Researcher: The target is a bacterial EfeO-type cupredoxin-like domain-containing protein.

Target sequence: MNRFAAAVFFLVTGFAGAAAAETYTLTIKDHKFDPAELKIPAEKAATLVVKNLDATPEEFESKPLRIEKVVPANSEATFQLRALKPGRYKFFGEFHEDSAKGEVIVE

Starting nanobody, numbered sequentially rather than by an antibody scheme: EVQLVESGGGLVQPGGSLTLSCAASGSSIWNSNMAWYRQAPGKKRELVAGILYTGKPGYMDSVKGRFTISRDNAKNSVYLQMNSLRAEDTAVYYCTARDKRLPNTPGNKYWGQGTLVTVSS

Here is the predicted structure of the unmutated complex.
Amino acid sequence: MNRFAAAVFFLVTGFAGAAAAETYTLTIKDHKFDPAELKIPAEKAATLVVKNLDATPEEFESKPLRIEKVVPANSEATFQLRALKPGRYKFFGEFHEDSAKGEVIVE
Amino acid sequence: EVQLVESGGGLVQPGGSLTLSCAASGSSIWNSNMAWYRQAPGKKRELVAGILYTGKPGYMDSVKGRFTISRDNAKNSVYLQMNSLRAEDTAVYYCTARDKRLPNTPGNKYWGQGTLVTVSS
């Protein structure tokens, strides 16, 4: 970033990240995601926090989000989501796939 | 299409150890996420430990530090080393496999028939 060229990198409001990557939370309890449908705005980066309140591990997985990570029991994991085009991005818990499922709805 | 056969269950005293084995046949487990579940009498089946195709493991809290899941892709097998066994570990233990390249449907998760572990003084 060069501050000499009219603060070329200091004046970009979007440089600071307008509404900078907002944080969204998914909670795992009783092997279910809450919310099951998480709405986030299109074309904006986001931070996703997955909190596992269960005493068993879960594997948070989404092929369209390119996420595949074990979230240990009673812990959390944080993911950086790039700006996404409008759409529905399915996710699930590998170890409890019949109940642990949902979508990120990007609109 | 993949068959899973568990072995290594038995009767053991509290504080004892057992190693459970899960031998896969019909398909390679190279791209499969593997797990051990258990079901005690009158209880719901619960995940004990899982291990991703990458080798990354996860454990339920009550077994962490006592149980170790491992995989040997060359032997097409998964293991559960169980140490410091307690009465509450008594259950039928089931091995599962899911090829991560396939859609996440019930038909793509395979279960063994189970092996009984009894921890009794």

Every structure and binding effect discussed here is computed, not measured.

In the nanobody's CDR3, Lys100 forms salt bridges with target Glu61 and Glu68, and its backbone hydrogen-bonds to target Lys63. What does p.Lys100Gly do?

Modeller: Predicted affinity decreases, so the starting design remains the baseline. No reliable binding arrangement emerges, but glycine removes the charge that pairs with both glutamates and may also loosen the loop.

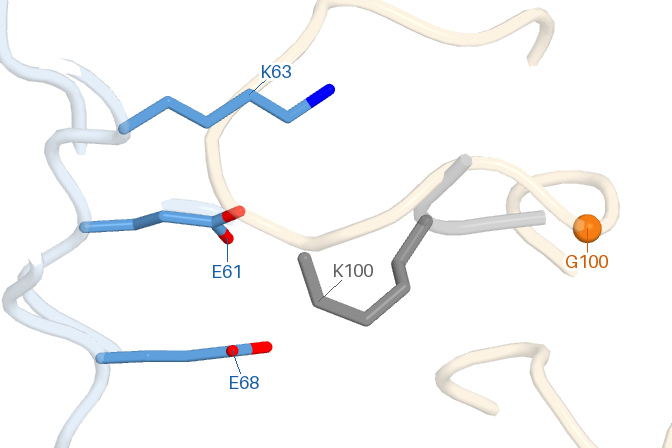
The p.Lys100Gly variant laid onto the baseline pose, with the old side chain gray, the new residue orange, and target Glu61, Lys63 and Glu68 blue. Only one of the repeated predictions is pictured each time, with dashes for its possible hydrogen bonds; the discussion ignores those that don't recur across predictions.

Researcher: Leu52 in CDR2 rests against target Glu59 and Val70. How does p.Leu52Tyr fare?

Modeller: It is predicted to bind much more weakly. Its placement on the target is uncertain; perhaps the long, rigid ring cannot fit where leucine does.

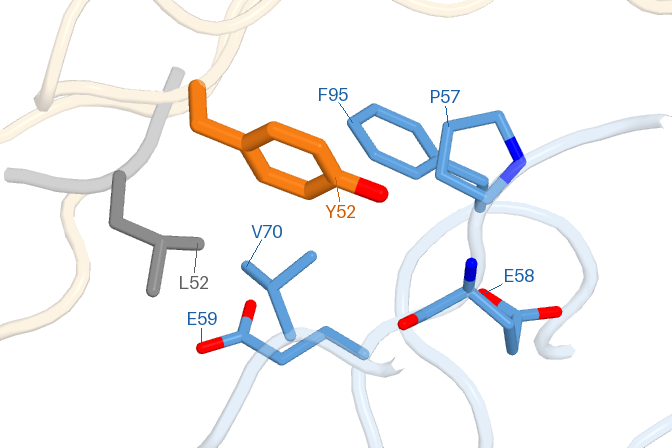
Replacement p.Leu52Tyr near target Pro57, Glu59, Val70 and Phe95.

Researcher: What about p.Lys100Tyr, at the lysine that pairs with target Glu61 and Glu68?

Modeller: That is expected to reduce affinity sharply. There is no dependable model of the complex, though a neutral ring presumably forfeits both salt bridges while adding awkward bulk.

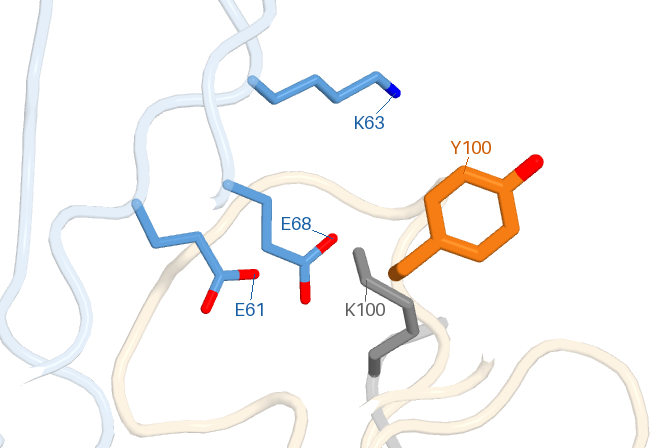
Replacement p.Lys100Tyr with target Glu61, Lys63 and Glu68.

Researcher: Asn104 in CDR3 lies against target Phe92. What happens with p.Asn104Asp?

Modeller: Predicted affinity falls steeply, and the contacts cannot be assigned with confidence. Aspartate is nearly the same shape as asparagine, which points to its negative charge, probably repelled by target Glu94 and Glu97.

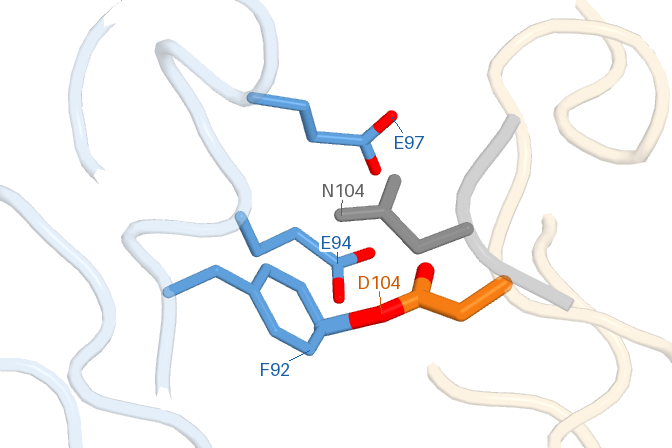
Replacement p.Asn104Asp beside target Phe92, Glu94 and Glu97.

Researcher: Arg101 in CDR3 only grazes target Lys63. What is the effect of p.Arg101Tyr?

Modeller: It is predicted to be very harmful, and no clear docking emerges. So faint a contact does not explain this. Arginine may support the loop's shape or supply positive charge near an acidic surface.

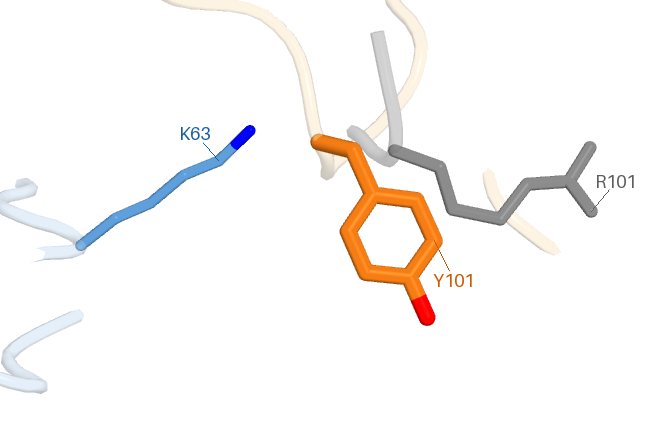
The p.Arg101Tyr variant laid onto the baseline pose, with target Lys63.

Researcher: And p.Asn104Tyr, changing the asparagine that meets target Phe92?

Modeller: Predicted affinity is about the same, and the baseline stays. Tyrosine keeps the Phe92 contact, leans on target Glu97 and hydrogen-bonds to its backbone, while nanobody Asn33 loses its packing against target Glu94. The gains and losses may cancel.

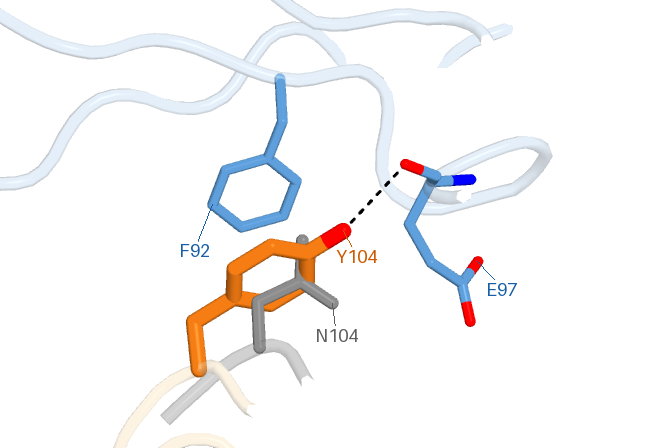
Replacement p.Asn104Tyr with target Phe92 and Glu97.

Researcher: Gly58 in CDR2 makes only glancing contact with target Pro57 and Val70. What follows from p.Gly58Val?

Modeller: This variant is predicted to bind far more tightly and becomes the baseline. Valine nestles against target Pro57, Val70 and Phe95, probably filling a hydrophobic space that glycine leaves empty.

Other nanobody residues adjust too. Asn33 trades packing for a hydrogen bond with target Glu94, Lys100 gains a salt bridge to target Glu59, and Leu52 loses its packing against target Glu59 and Val70.

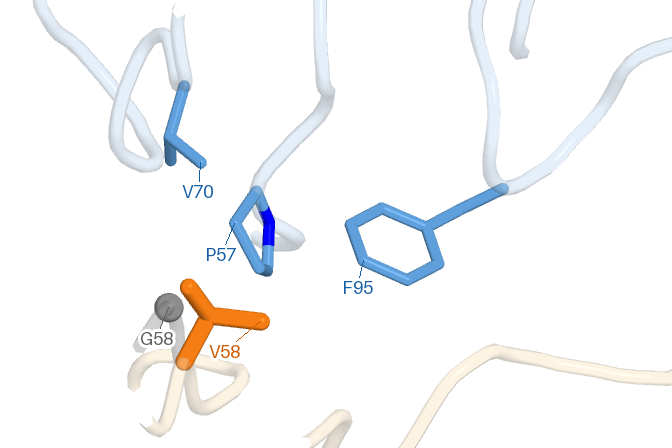
Replacement p.Gly58Val among target Pro57, Val70 and Phe95.

Researcher: With Val58 in place, Arg98 in CDR3 forms salt bridges with target Glu61 and Glu94. How does p.Arg98Gln compare?

Modeller: It is expected to reduce affinity. Glutamine rests against Glu94 but makes neither salt bridge. Nanobody Lys109 gains a hydrogen bond to the backbone of target Glu94, apparently too little to compensate.

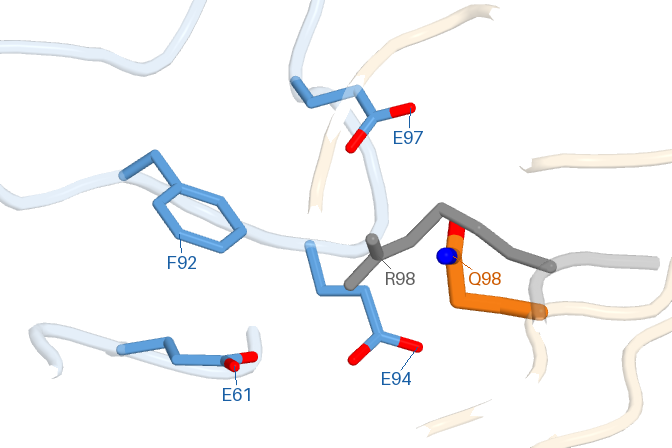
Replacement p.Arg98Gln with target Glu61, Phe92, Glu94 and Glu97.

Researcher: Suppose that same salt-bridging arginine becomes aromatic, through p.Arg98Tyr?

Modeller: The replacement is predicted to be harmless, but offers no clear gain, so Arg98 stays. Tyrosine lies against target Phe92 and Glu94. Nanobody Leu52 and Pro106 gain packing with target Val70 and Phe92, respectively. Target Glu97 gains a hydrogen bond with the backbone of nanobody Gly107 but loses its salt bridge to Lys109. Taken with the glutamine result, this suggests that enough new contact can make up for the charge at position 98.

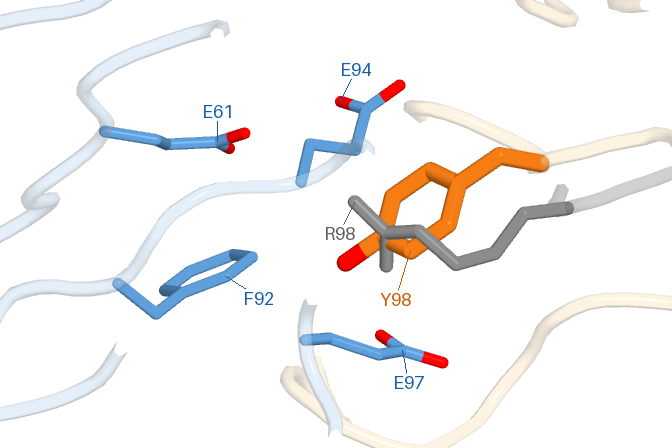
Replacement p.Arg98Tyr with target Glu61, Phe92, Glu94 and Glu97.

Researcher: Nanobody Asn104 still sits against target Phe92. What does p.Asn104Pro bring?

Modeller: Predicted affinity increases, and Pro104 joins Val58 in the baseline. Proline touches the same Phe92, so the contacts alone do not account for the gain. Its ring restricts the backbone and may hold CDR3 in a suitable shape, while offering a nonpolar face to the phenylalanine.

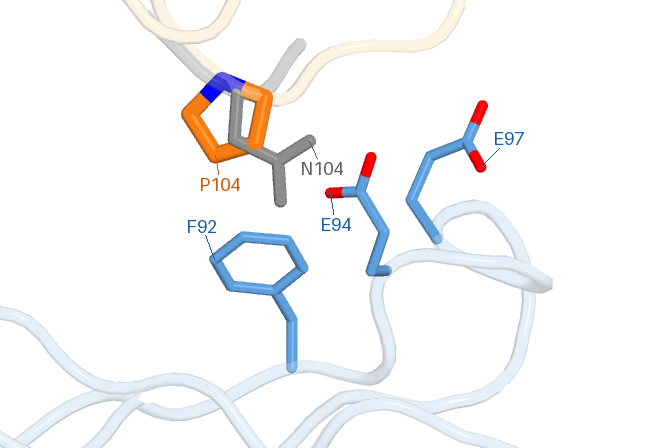
Replacement p.Asn104Pro near target Phe92, Glu94 and Glu97.

Researcher: Lys109 in CDR3 has a salt bridge to target Glu97. What about p.Lys109Asn?

Modeller: Much weaker binding is predicted. Asparagine scarcely reaches Glu97. Being short and neutral, it probably gives up the salt bridge without the compensating contacts seen with p.Arg98Tyr.

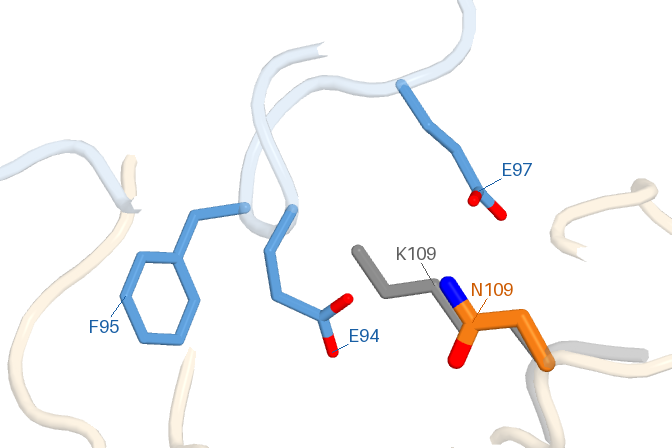
Replacement p.Lys109Asn with target Glu94, Phe95 and Glu97.

Researcher: Tyr53 in CDR2 just brushes target Glu68. How does p.Tyr53Gly turn out?

Modeller: It is expected to reduce affinity greatly. Glycine makes no consistent contact with the target, but losing so light a touch hardly explains the drop. The tyrosine may brace the nanobody's own loops, or glycine may make CDR2 too flexible.

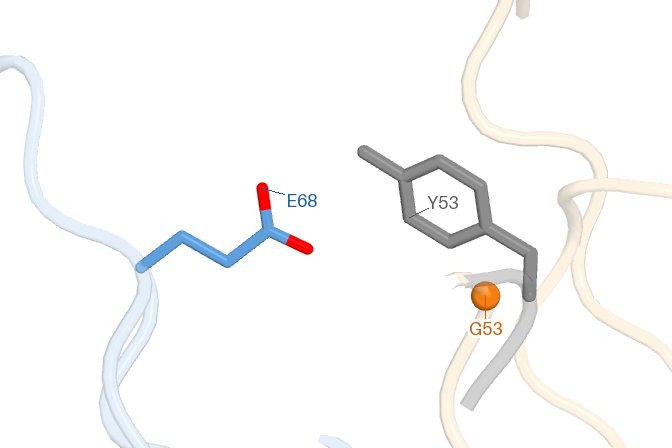
Replacement p.Tyr53Gly beside target Glu68.

Researcher: Gly50, also in CDR2, has marginal contact with target Phe95. What is predicted for p.Gly50Leu?

Modeller: A large decrease in predicted affinity. Leucine does pack against Phe95, as does nanobody Tyr37, and nanobody Arg98 and Lys109 gain contacts with target Glu94. However, nanobody Val58 loses target Phe95, Leu47 loses target His96, and Lys109 loses its salt bridge to target Glu97. The added bulk seems to displace an arrangement that already fits.

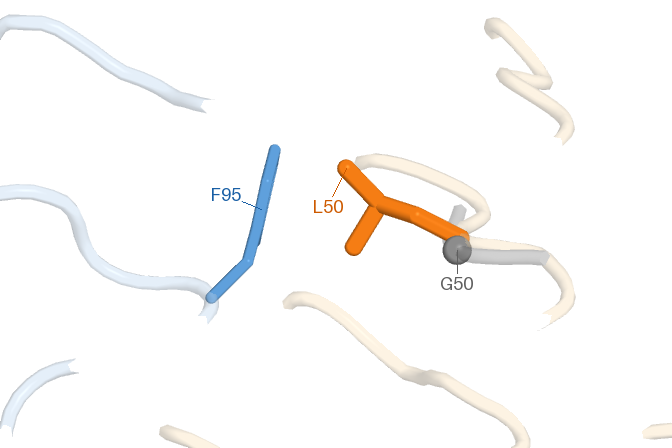
Replacement p.Gly50Leu beside target Phe95.

Researcher: Nanobody Tyr59, in CDR2, lightly touches target Pro57. Does p.Tyr59Trp change anything?

Modeller: It is predicted to bind more weakly. Tryptophan makes the same faint contact, so the larger ring gains nothing visible, and the contacts leave the loss unexplained.

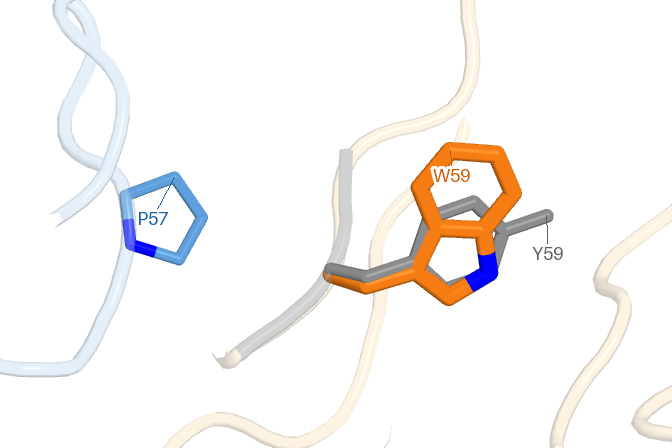
Replacement p.Tyr59Trp near target Pro57.

Researcher: In this baseline, Ala35 in CDR1 is only just in contact with target Phe95. What does p.Ala35Tyr do?

Modeller: Predicted affinity drops a long way. Tyrosine presses against target Glu94 and Phe95 and hydrogen-bonds to Glu94, but nanobody Leu47 loses target His96, and Lys109 loses its salt bridge to target Glu97. Both losses also occur with p.Gly50Leu, suggesting that bulk close to Phe95 shifts this target loop against the nanobody.

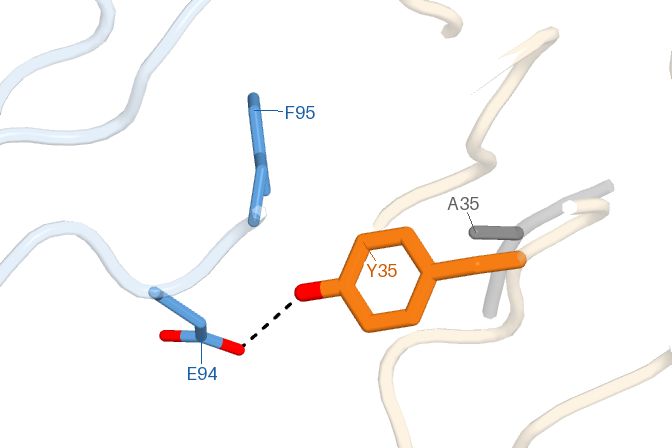
Replacement p.Ala35Tyr with target Glu94 and Phe95.

Researcher: Nanobody Lys100 now forms salt bridges with target Glu59, Glu61, Glu68 and Glu94. How about p.Lys100Asn?

Modeller: That is predicted to be harmful. Asparagine offers only a hydrogen bond to Glu68. Together with the glycine and tyrosine variants, this suggests that the acidic cluster needs a long, positively charged side chain, and that polarity alone falls short.

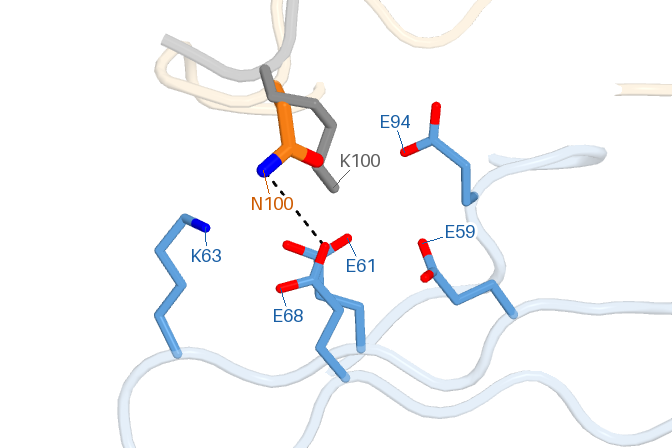
Replacement p.Lys100Asn among target Glu59, Glu61, Lys63, Glu68 and Glu94.

Researcher: Thr105 in CDR3 skims target Glu97. What comes of p.Thr105Phe?

Modeller: Predicted affinity decreases. The new ring meets target Phe92, and nanobody Asp61 gains packing against target Ala55. Meanwhile, nanobody Lys109 exchanges its salt bridge with target Glu97 for a hydrogen bond to the backbone of target Glu94. That exchange, or strain in the loop, may cost more than the ring contributes.

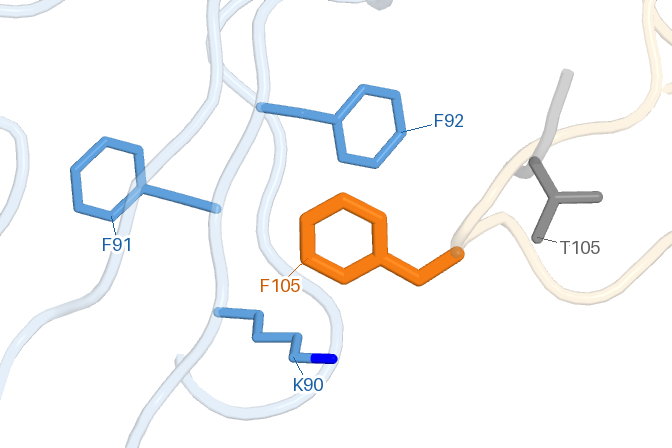
Replacement p.Thr105Phe, with the baseline nanobody laid onto the variant's pose, near target Lys90, Phe91 and Phe92.

Researcher: Nanobody Pro104 rests on target Phe92. How does p.Pro104Trp compare?

Modeller: It is expected to reduce affinity, so proline stays. Tryptophan keeps Phe92 and adds packing and a hydrogen bond with target Glu97. Nanobody Asn33 also gains a hydrogen bond to target Glu59, and Arg98 gains packing against target Glu94. These additions do not explain a loss. As tyrosine also adds contacts here without benefit, proline's backbone restraint may matter more than side-chain reach.

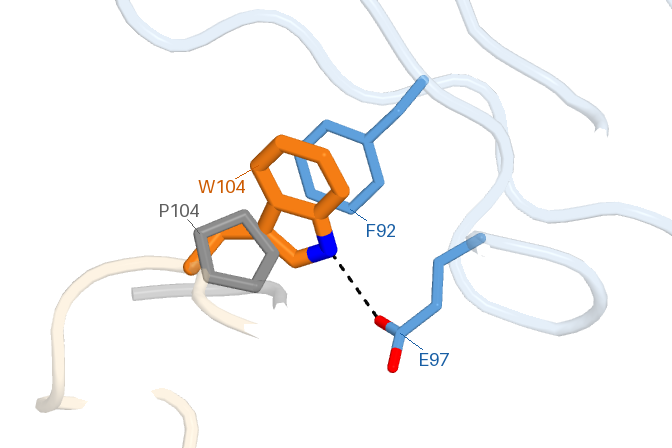
Replacement p.Pro104Trp with target Phe92 and Glu97.

Researcher: And p.Lys109Arg, at the lysine that forms a salt bridge with target Glu97?

Modeller: It is expected to enhance affinity and is carried forward. Arginine keeps the salt bridge, lies along Glu97 and hydrogen-bonds to the backbone of target Glu94. Nanobody Pro106 also gains contact with target Asp98. Arginine's broad guanidinium group probably serves both Glu97 and Glu94 more readily than lysine, which in some variants gains one interaction while losing the other.

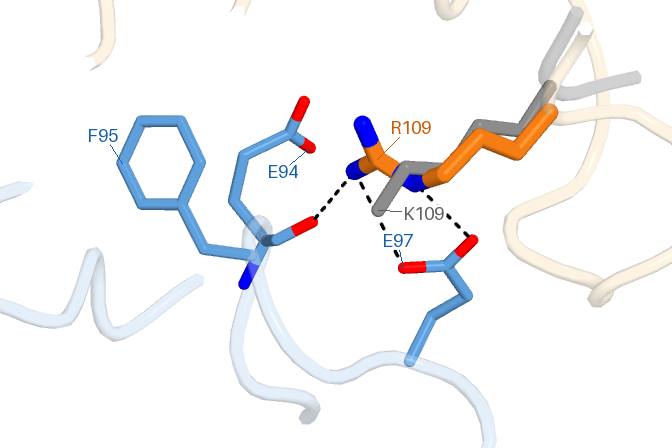
Replacement p.Lys109Arg with target Glu94, Phe95 and Glu97.

Researcher: Which design comes out best overall?

Modeller: The one combining p.Gly58Val, p.Asn104Pro and p.Lys109Arg. It is predicted to bind far more tightly than the starting nanobody, and its interface is modelled with confidence.

Its sequence is: EVQLVESGGGLVQPGGSLTLSCAASGSSIWNSNMAWYRQAPGKKRELVAGILYTGKPVYMDSVKGRFTISRDNAKNSVYLQMNSLRAEDTAVYYCTARDKRLPPTPGNRYWGQGTLVTVSS

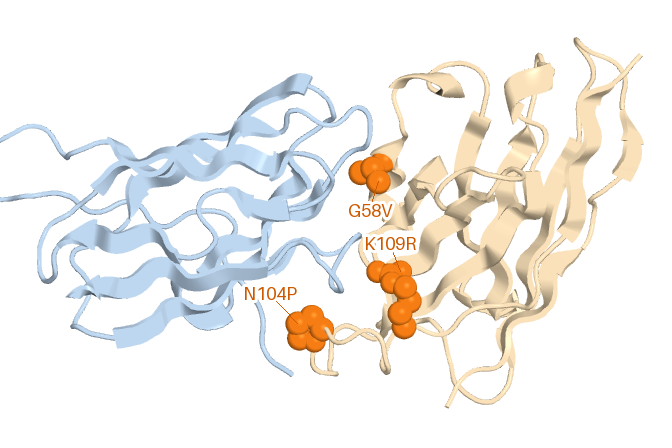
The whole final complex, with the target pale blue, the nanobody pale orange, and its changed side chains Val58, Pro104 and Arg109 as orange spheres.

Researcher: What does this target want from a binder?

Modeller: The predictions favor closely fitted nonpolar side chains at the patch formed by target Pro57, Val70 and Phe95. Nanobody Val58 spans it, supported by Ala35, Leu47 and Leu52. The framework also supplies hydrogen bonds, from Tyr37 to the backbone of target Phe95 and from Asp61 to target Ala55 and Asn74, though no variant tests their worth.

They also favor long, positive side chains facing the target's glutamates: lysine at nanobody position 100 for Glu59, Glu61, Glu68 and Glu94, and arginine at 109 for Glu97 and the Glu94 backbone. Position 98 accepts arginine or tyrosine, and at 104 proline does best of the residues tried against target Phe92.

On the nanobody, the predictions argue against negative charge at 104, neutral residues at 100 or 109, glutamine at 98, and extra bulk at 35, 50, 52, 59 or 105, even where it creates new contacts. They also favor keeping Tyr53 and Arg101, which appear to matter far more than their slight contact with the target suggests.